Client: An exposed methionine lies against my binder's sheet. It belongs to the target, a bacterial peptidyl-prolyl cis-trans isomerase.

The target sequence is: MHNLAIADATKVTLNFSLSLEDGTVVDSNHGEDPVTFTVGDGNLLEGFEKAMYGLRAGDEREITILPEQGFGQPNENNVQEVPVTDFPEDLTLEVGLMLSFSDAQNTELPGVIKALQGETVLVDFNHPLAGRTLLFKVHIHSVSPAVTH

The starting minibinder, 93 residues long, is: MKIRKLKPKKYIYIENNKEEALRFLKENRENAELYVMSDGYVNLFVRDKKTGEFYFYRIKATSEDIREFRKALGGEGLLFELKSQYEAFQNLQ

Backbone model:
Amino acid sequence: MHNLAIADATKVTLNFSLSLEDGTVVDSNHGEDPVTFTVGDGNLLEGFEKAMYGLRAGDEREITILPEQGFGQPNENNVQEVPVTDFPEDLTLEVGLMLSFSDAQNTELPGVIKALQGETVLVDFNHPLAGRTLLFKVHIHSVSPAVTH
Amino acid sequence: MKIRKLKPKKYIYIENNKEEALRFLKENRENAELYVMSDGYVNLFVRDKKTGEFYFYRIKATSEDIREFRKALGGEGLLFELKSQYEAFQNLQ
């Protein structure tokens, strides 16, 4: 259309693939119907929006998303000791196992067993993608104004 | 600074059953969370809407498998769920 560049308050239609640096795909709509979002509508991490700034309809790019633009760096304070007695007795605990945990407000977060320490289990509550560089491949189909007045 | 007490949830744990996981996800997509792990696994948490039971599926997954799970989950994709996941982890601190 106007060959607009992606910026604040633009409506963007795209196909994408998001992967880890080793090629593992995190999410992709490649080969499927495109998705549409509006920059600034609050649904997409700001780092991903900014990574697409300046792209136009027809553009295809592979963009590196550093941890600061994605899930941040891991925080040591998110590694906590959990008593073995809190775990179901019939569950075999092993390093690398992800479980869902809840707090007193029933907020749920996944945690990954980092170490077995006898009476306690060391659990890592960082997001699984914290500290990871991501590869964000995009194919921009259209960019239009979000407001037509 | 206050450390939140987190307790593991009880799950029905299933490994090695991609076909069941996909079928169950499609039946319960509003009550599912999907995590792609750096170790080549997909971890899928699903609440059965009929019984309320939590299921945990751990699937060794190829890129095609991951795309199939994302398609079965529906919606606009995991990319648009990443902000919600990120914000949940920020609240831990």

Consultant: That is target M98. Nearby, the binder's third helix lies along a largely hydrophobic surface. Every structure and outcome here is computed, and none rests on measured binding.

Client: Does a design with L82K, K83I and F89Y, all in that helix, bind more tightly or more loosely than the start?

Consultant: Far more loosely, by prediction. In the parent, meaning the best design so far, binder L82 meets target F48 and F71, binder K83 hydrogen-bonds to the backbone of target G42, and binder F89 nestles against target L109, P110 and F125 through P128. The variant cannot be placed reliably, and no single mutation can be blamed.

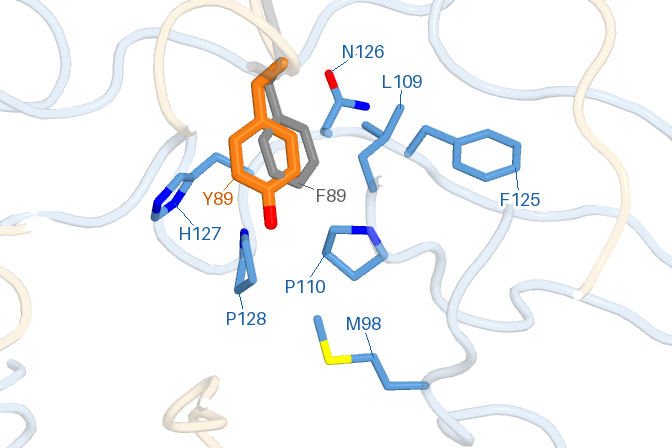
F89Y near target L109, P110 and F125, with the old side chain gray, the new one orange and target residues blue. These views use one predicted model apiece and draw its polar contacts as dashes; the text goes by what most predictions agree on, which may be fewer bonds.

Client: How does F89Y alone change binding?

Consultant: It erodes predicted binding. The new contacts are uncertain, but tyrosine adds a hydroxyl, which may be hard to accommodate among target L109, P110 and F125. The parent keeps phenylalanine.

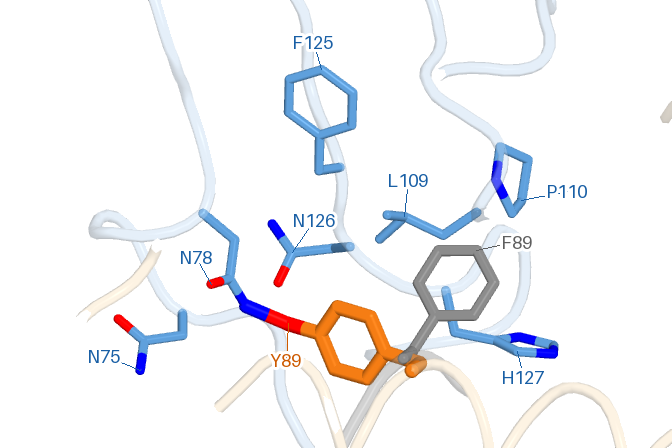
F89Y with target N78, L109, P110, F125 and H127.

Client: What should I expect from S38N in a loop, with F45Y and R47Y in the third strand?

Consultant: Expect greatly diminished binding. Originally, binder S38 grazes target L20 and R132, binder F45 covers target M98, L99 and S100, and binder R47 has no steady partner. With no dependable structure for this design, the cause stays unresolved.

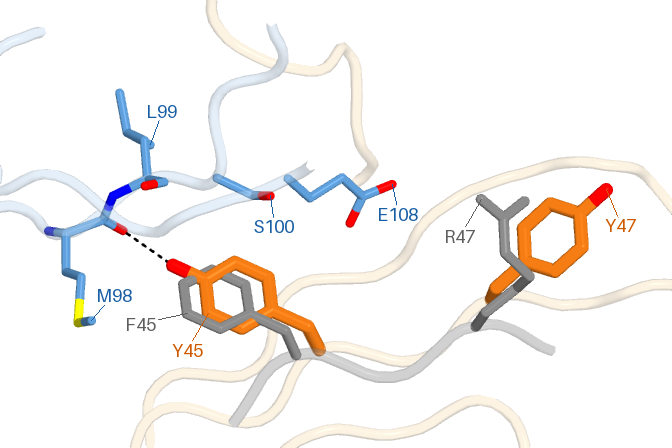
F45Y and R47Y with target M98, L99, S100 and E108.

Client: Is S38P an improvement on the parent?

Consultant: Yes, a predicted improvement, and it carries forward. Where serine hardly reaches the target, proline rests against its P128 and R132. The ring offers nonpolar surface and may also steady the loop.

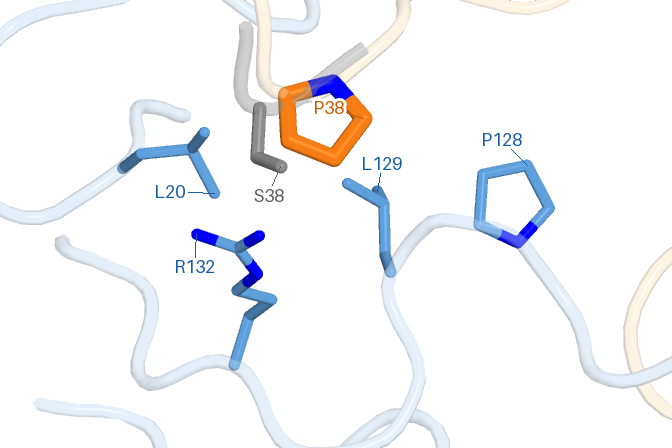
S38P with target L20, P128, L129 and R132.

Client: Is binding tighter or looser with R4K in the opening loop, plus L78G and Q85F in the third helix?

Consultant: Much looser, as modelled. In the parent, binder R4 forms a salt bridge with target D103, while binder L78, through its backbone, and Q85 hydrogen-bond to target D27 and H127, respectively. Glycine can loosen a helix and phenylalanine lacks glutamine's polar group, but without a trustworthy pose these are guesses.

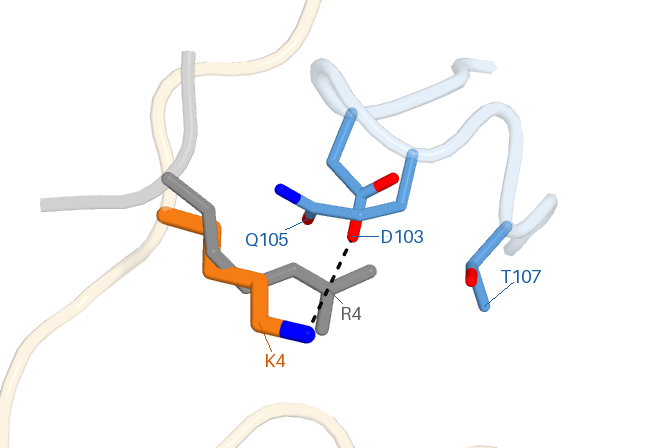
R4K with target D103, Q105 and T107.

Client: What does R4K do by itself?

Consultant: It weakens computed binding, so arginine stays. Lysine preserves the salt bridge to target D103, and binder I3 gains contact with target N77, so the contacts do not explain the loss.

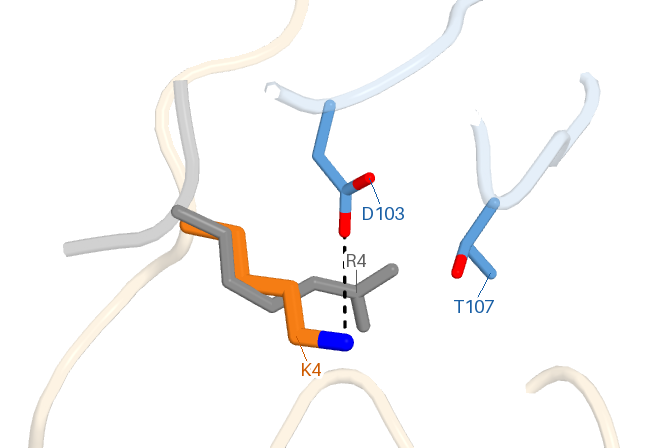
R4K with target D103 and T107.

Client: What is the expected effect of R67K, in the second helix?

Consultant: It is expected to enhance binding, and this design becomes the parent. Arginine only brushes target S28, H30 and E32, whereas lysine hydrogen-bonds to the H30 backbone and lies against E32. The shorter side chain may fit this loop better. Binder R47 also gains a salt bridge to target E108.

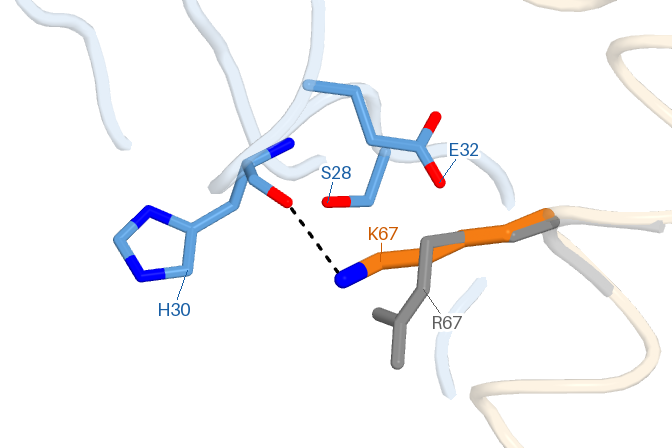
R67K with target S28, H30 and E32.

Client: Does F54K, in the fourth strand, improve on the parent?

Consultant: Yes, by prediction, and it is kept. Phenylalanine leans on target S100, while lysine forms a salt bridge with target E108. Binder K9 and R47 lose their own bridges to that glutamate, and binder Y11 gains a hydrogen bond to it. A positive charge seems to suit this spot, though the rearrangement may contribute.

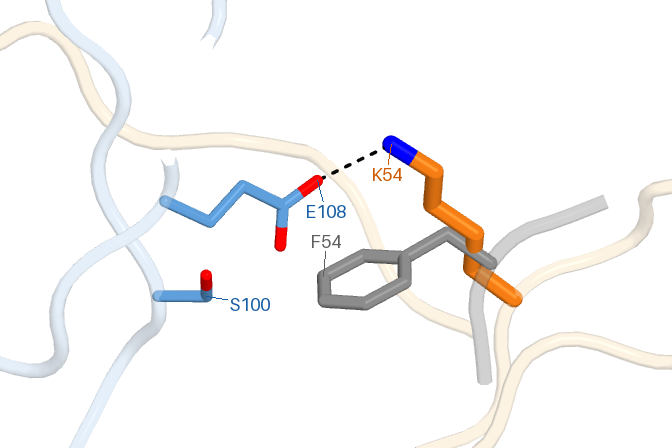
F54K with target S100 and E108.

Client: Tighter or looser with the loop mutations K5R and E76M, plus K67T in the second helix?

Consultant: Neither; predicted affinity about matches the parent, which stays. Binder position 5 still skims target S102 and D103, and position 76 still touches target V35. Threonine loses the hydrogen bond to target H30 but remains against E32. That bond may be dispensable, or the effects may cancel.

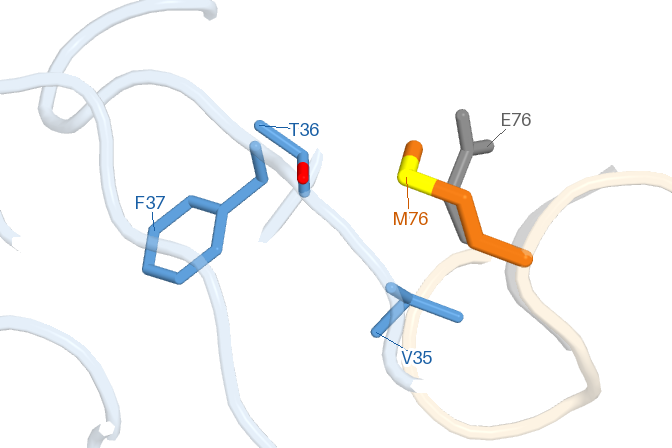
E76M with target V35, T36 and F37.

Client: How does Q93N, at the binder's C-terminus, change binding?

Consultant: It leaves modelled binding about as it is, and is not kept. Glutamine's glancing contacts with target N75 and N78 give way to a hydrogen bond with N78. At a chain end, such a bond may be worth little more than one to water.

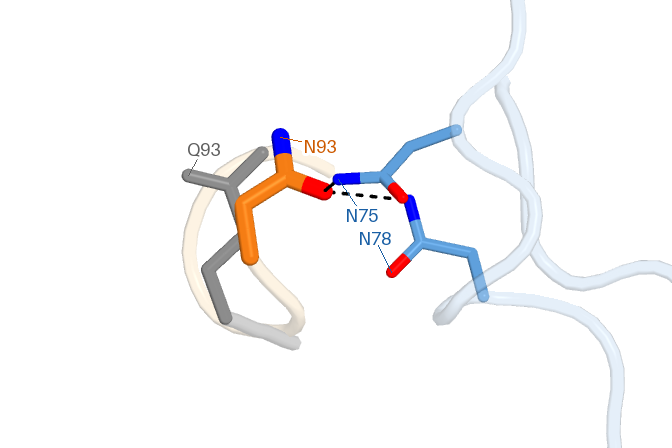
Q93N with target N75 and N78.

Client: What should K83S, in the third helix, do?

Consultant: It is expected to diminish binding. Lysine stretches along target G42 through L45 and hydrogen-bonds to the G42 backbone, while serine scarcely reaches G42 and N43. Binder Q85 also loses its bond to target H127. Lysine's length probably matters along with its polar tip.

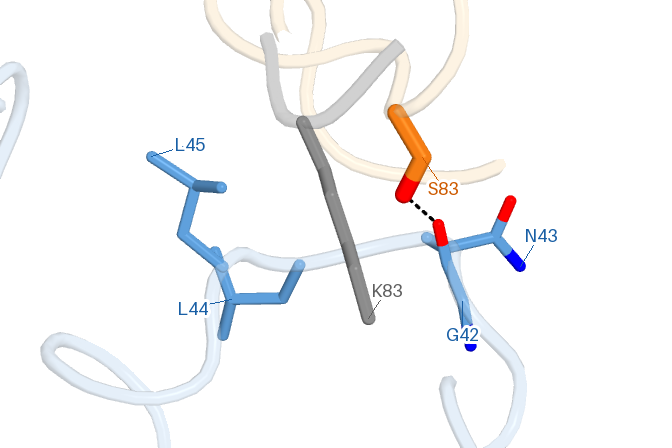
K83S with target G42, N43, L44 and L45.

Client: Is F80Y, in the same helix, an improvement?

Consultant: No, a predicted step backward. Phenylalanine sits among target V35, F37 and L44. Tyrosine keeps F37 but trades the other two for N43, suggesting that the hydroxyl shifts the ring off its hydrophobic seat.

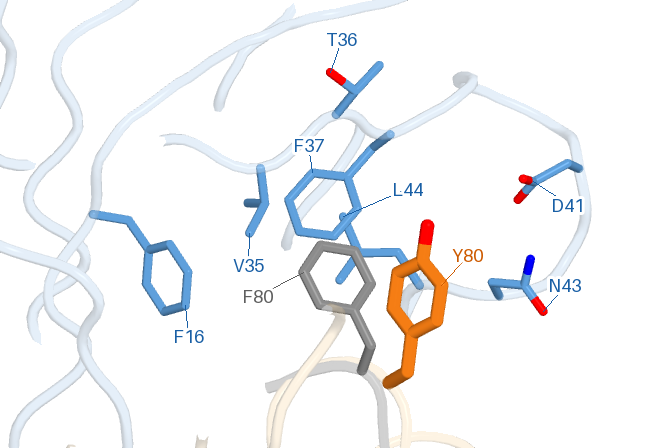
F80Y with target V35, F37, N43 and L44.

Client: Does the neighboring mutation L79F make a tighter or a looser binder?

Consultant: A far looser one, as computed. Leucine fits a pocket of target F16, L44, F48 and F136, and its backbone hydrogen-bonds to target D27. Phenylalanine loses both that bond and the F48 contact. It is hydrophobic too, so size and shape are the likely trouble.

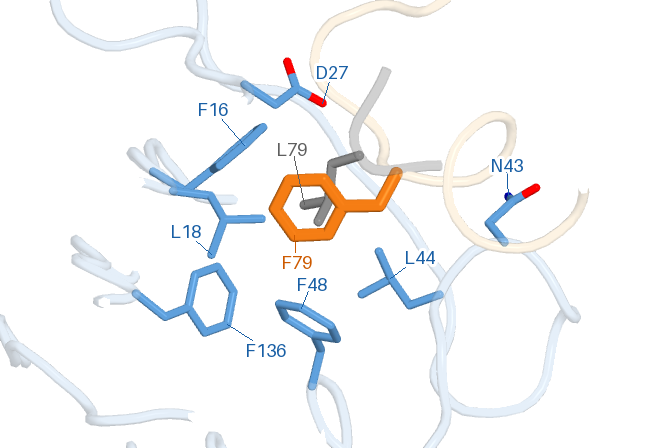
L79F with target F16, D27, L44, F48 and F136.

Client: How does the loop mutation P38Y change binding?

Consultant: It sharply erodes predicted binding. Tyrosine leaves proline's partners, target P128 and R132, for V26 and L129. Nearby, binder Y35 loses target P128 and binder V36 loses target V26, so the large ring appears to displace its neighbors.

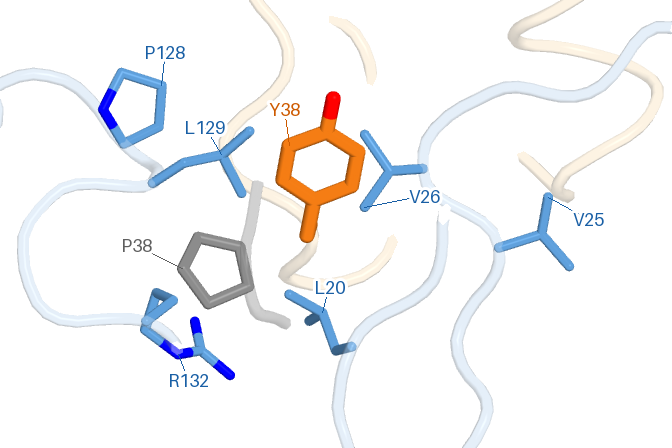
P38Y with target V26, P128, L129 and R132.

Client: What is expected of R4K, K5D and E76K together, all in loops?

Consultant: They are expected to enhance binding, and all three carry forward. Binder position 76 exchanges contact with target V35 for a hydrogen bond to the T36 backbone. Binder position 4 loses its bridge to target D103, position 5 remains peripheral, and binder M1 and I3 gain contacts. The new bond may help, but no mutation earns sole credit, and R4K alone is unfavorable in an earlier parent.

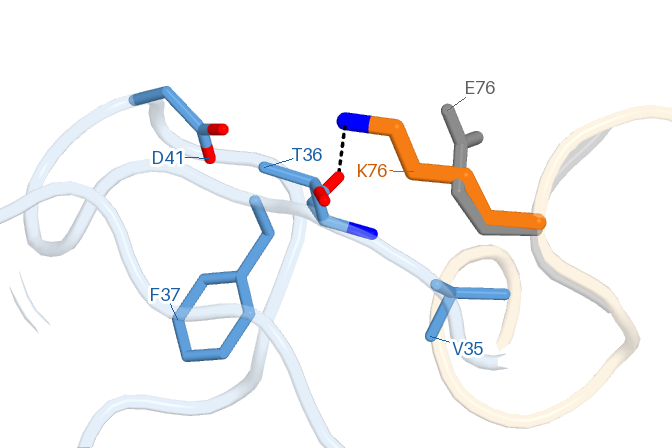
E76K with target V35, T36, F37 and D41.

Client: Is P38D an improvement on that parent?

Consultant: No, it is predicted to be roughly equal, so proline stays. Aspartate gives up target P128 but forms a salt bridge with R132, which may compensate. Elsewhere, binder K9 and R47 lose bridges to target E108 as binder Y11 gains a hydrogen bond there.

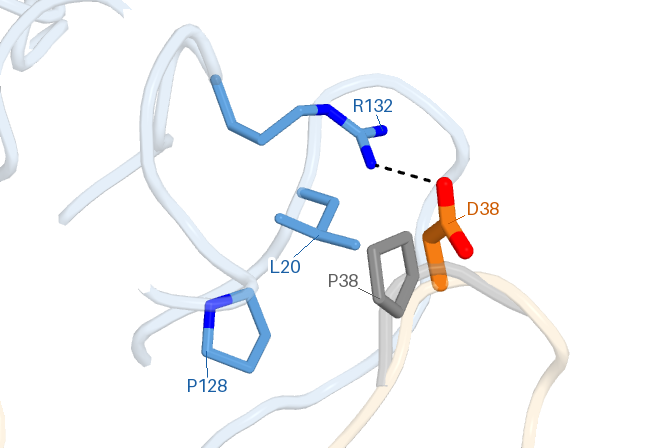
P38D with target L20, P128 and R132.

Client: Which design ranks best overall?

Consultant: The one carrying R4K, K5D, S38P, F54K, R67K and E76K. It is predicted to bind far better than the start, with a confidently modelled interface.

Its sequence is: MKIKDLKPKKYIYIENNKEEALRFLKENRENAELYVMPDGYVNLFVRDKKTGEKYFYRIKATSEDIKEFRKALGGKGLLFELKSQYEAFQNLQ

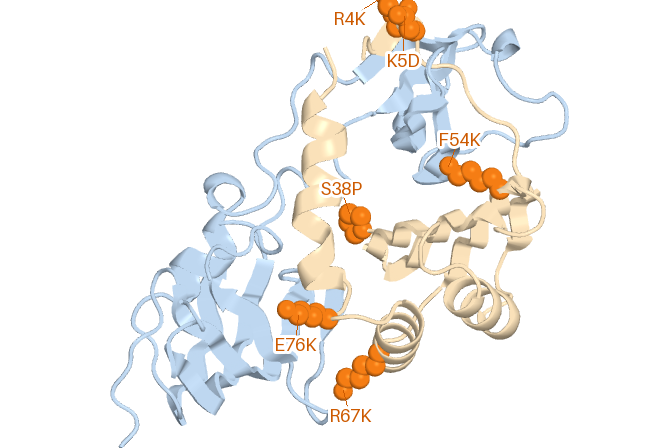
The whole final complex, with the target pale blue, the binder pale orange and side chains that differ from the start as orange spheres.

Client: What does this target want from a binder?

Consultant: The predictions favor a closely fitted third helix: leucine at binder position 79 for the pocket around target F48, phenylalanines at binder positions 80 and 89, and a long lysine at 83. The binder's Y35, M37 and F45 cover target M98 with nonpolar surface, though no design isolates their contributions.

Around that core, they favor a compact residue at binder position 38 that engages target R132, either proline or aspartate. Lysine suits binder position 54, opposite target E108, and position 67, beside target H30 and E32. Lysine at binder position 76 has support only in combination.

They disfavor added hydroxyls on the rings at binder positions 80 and 89, bulky aromatics at 38 and 79, and a short serine at 83.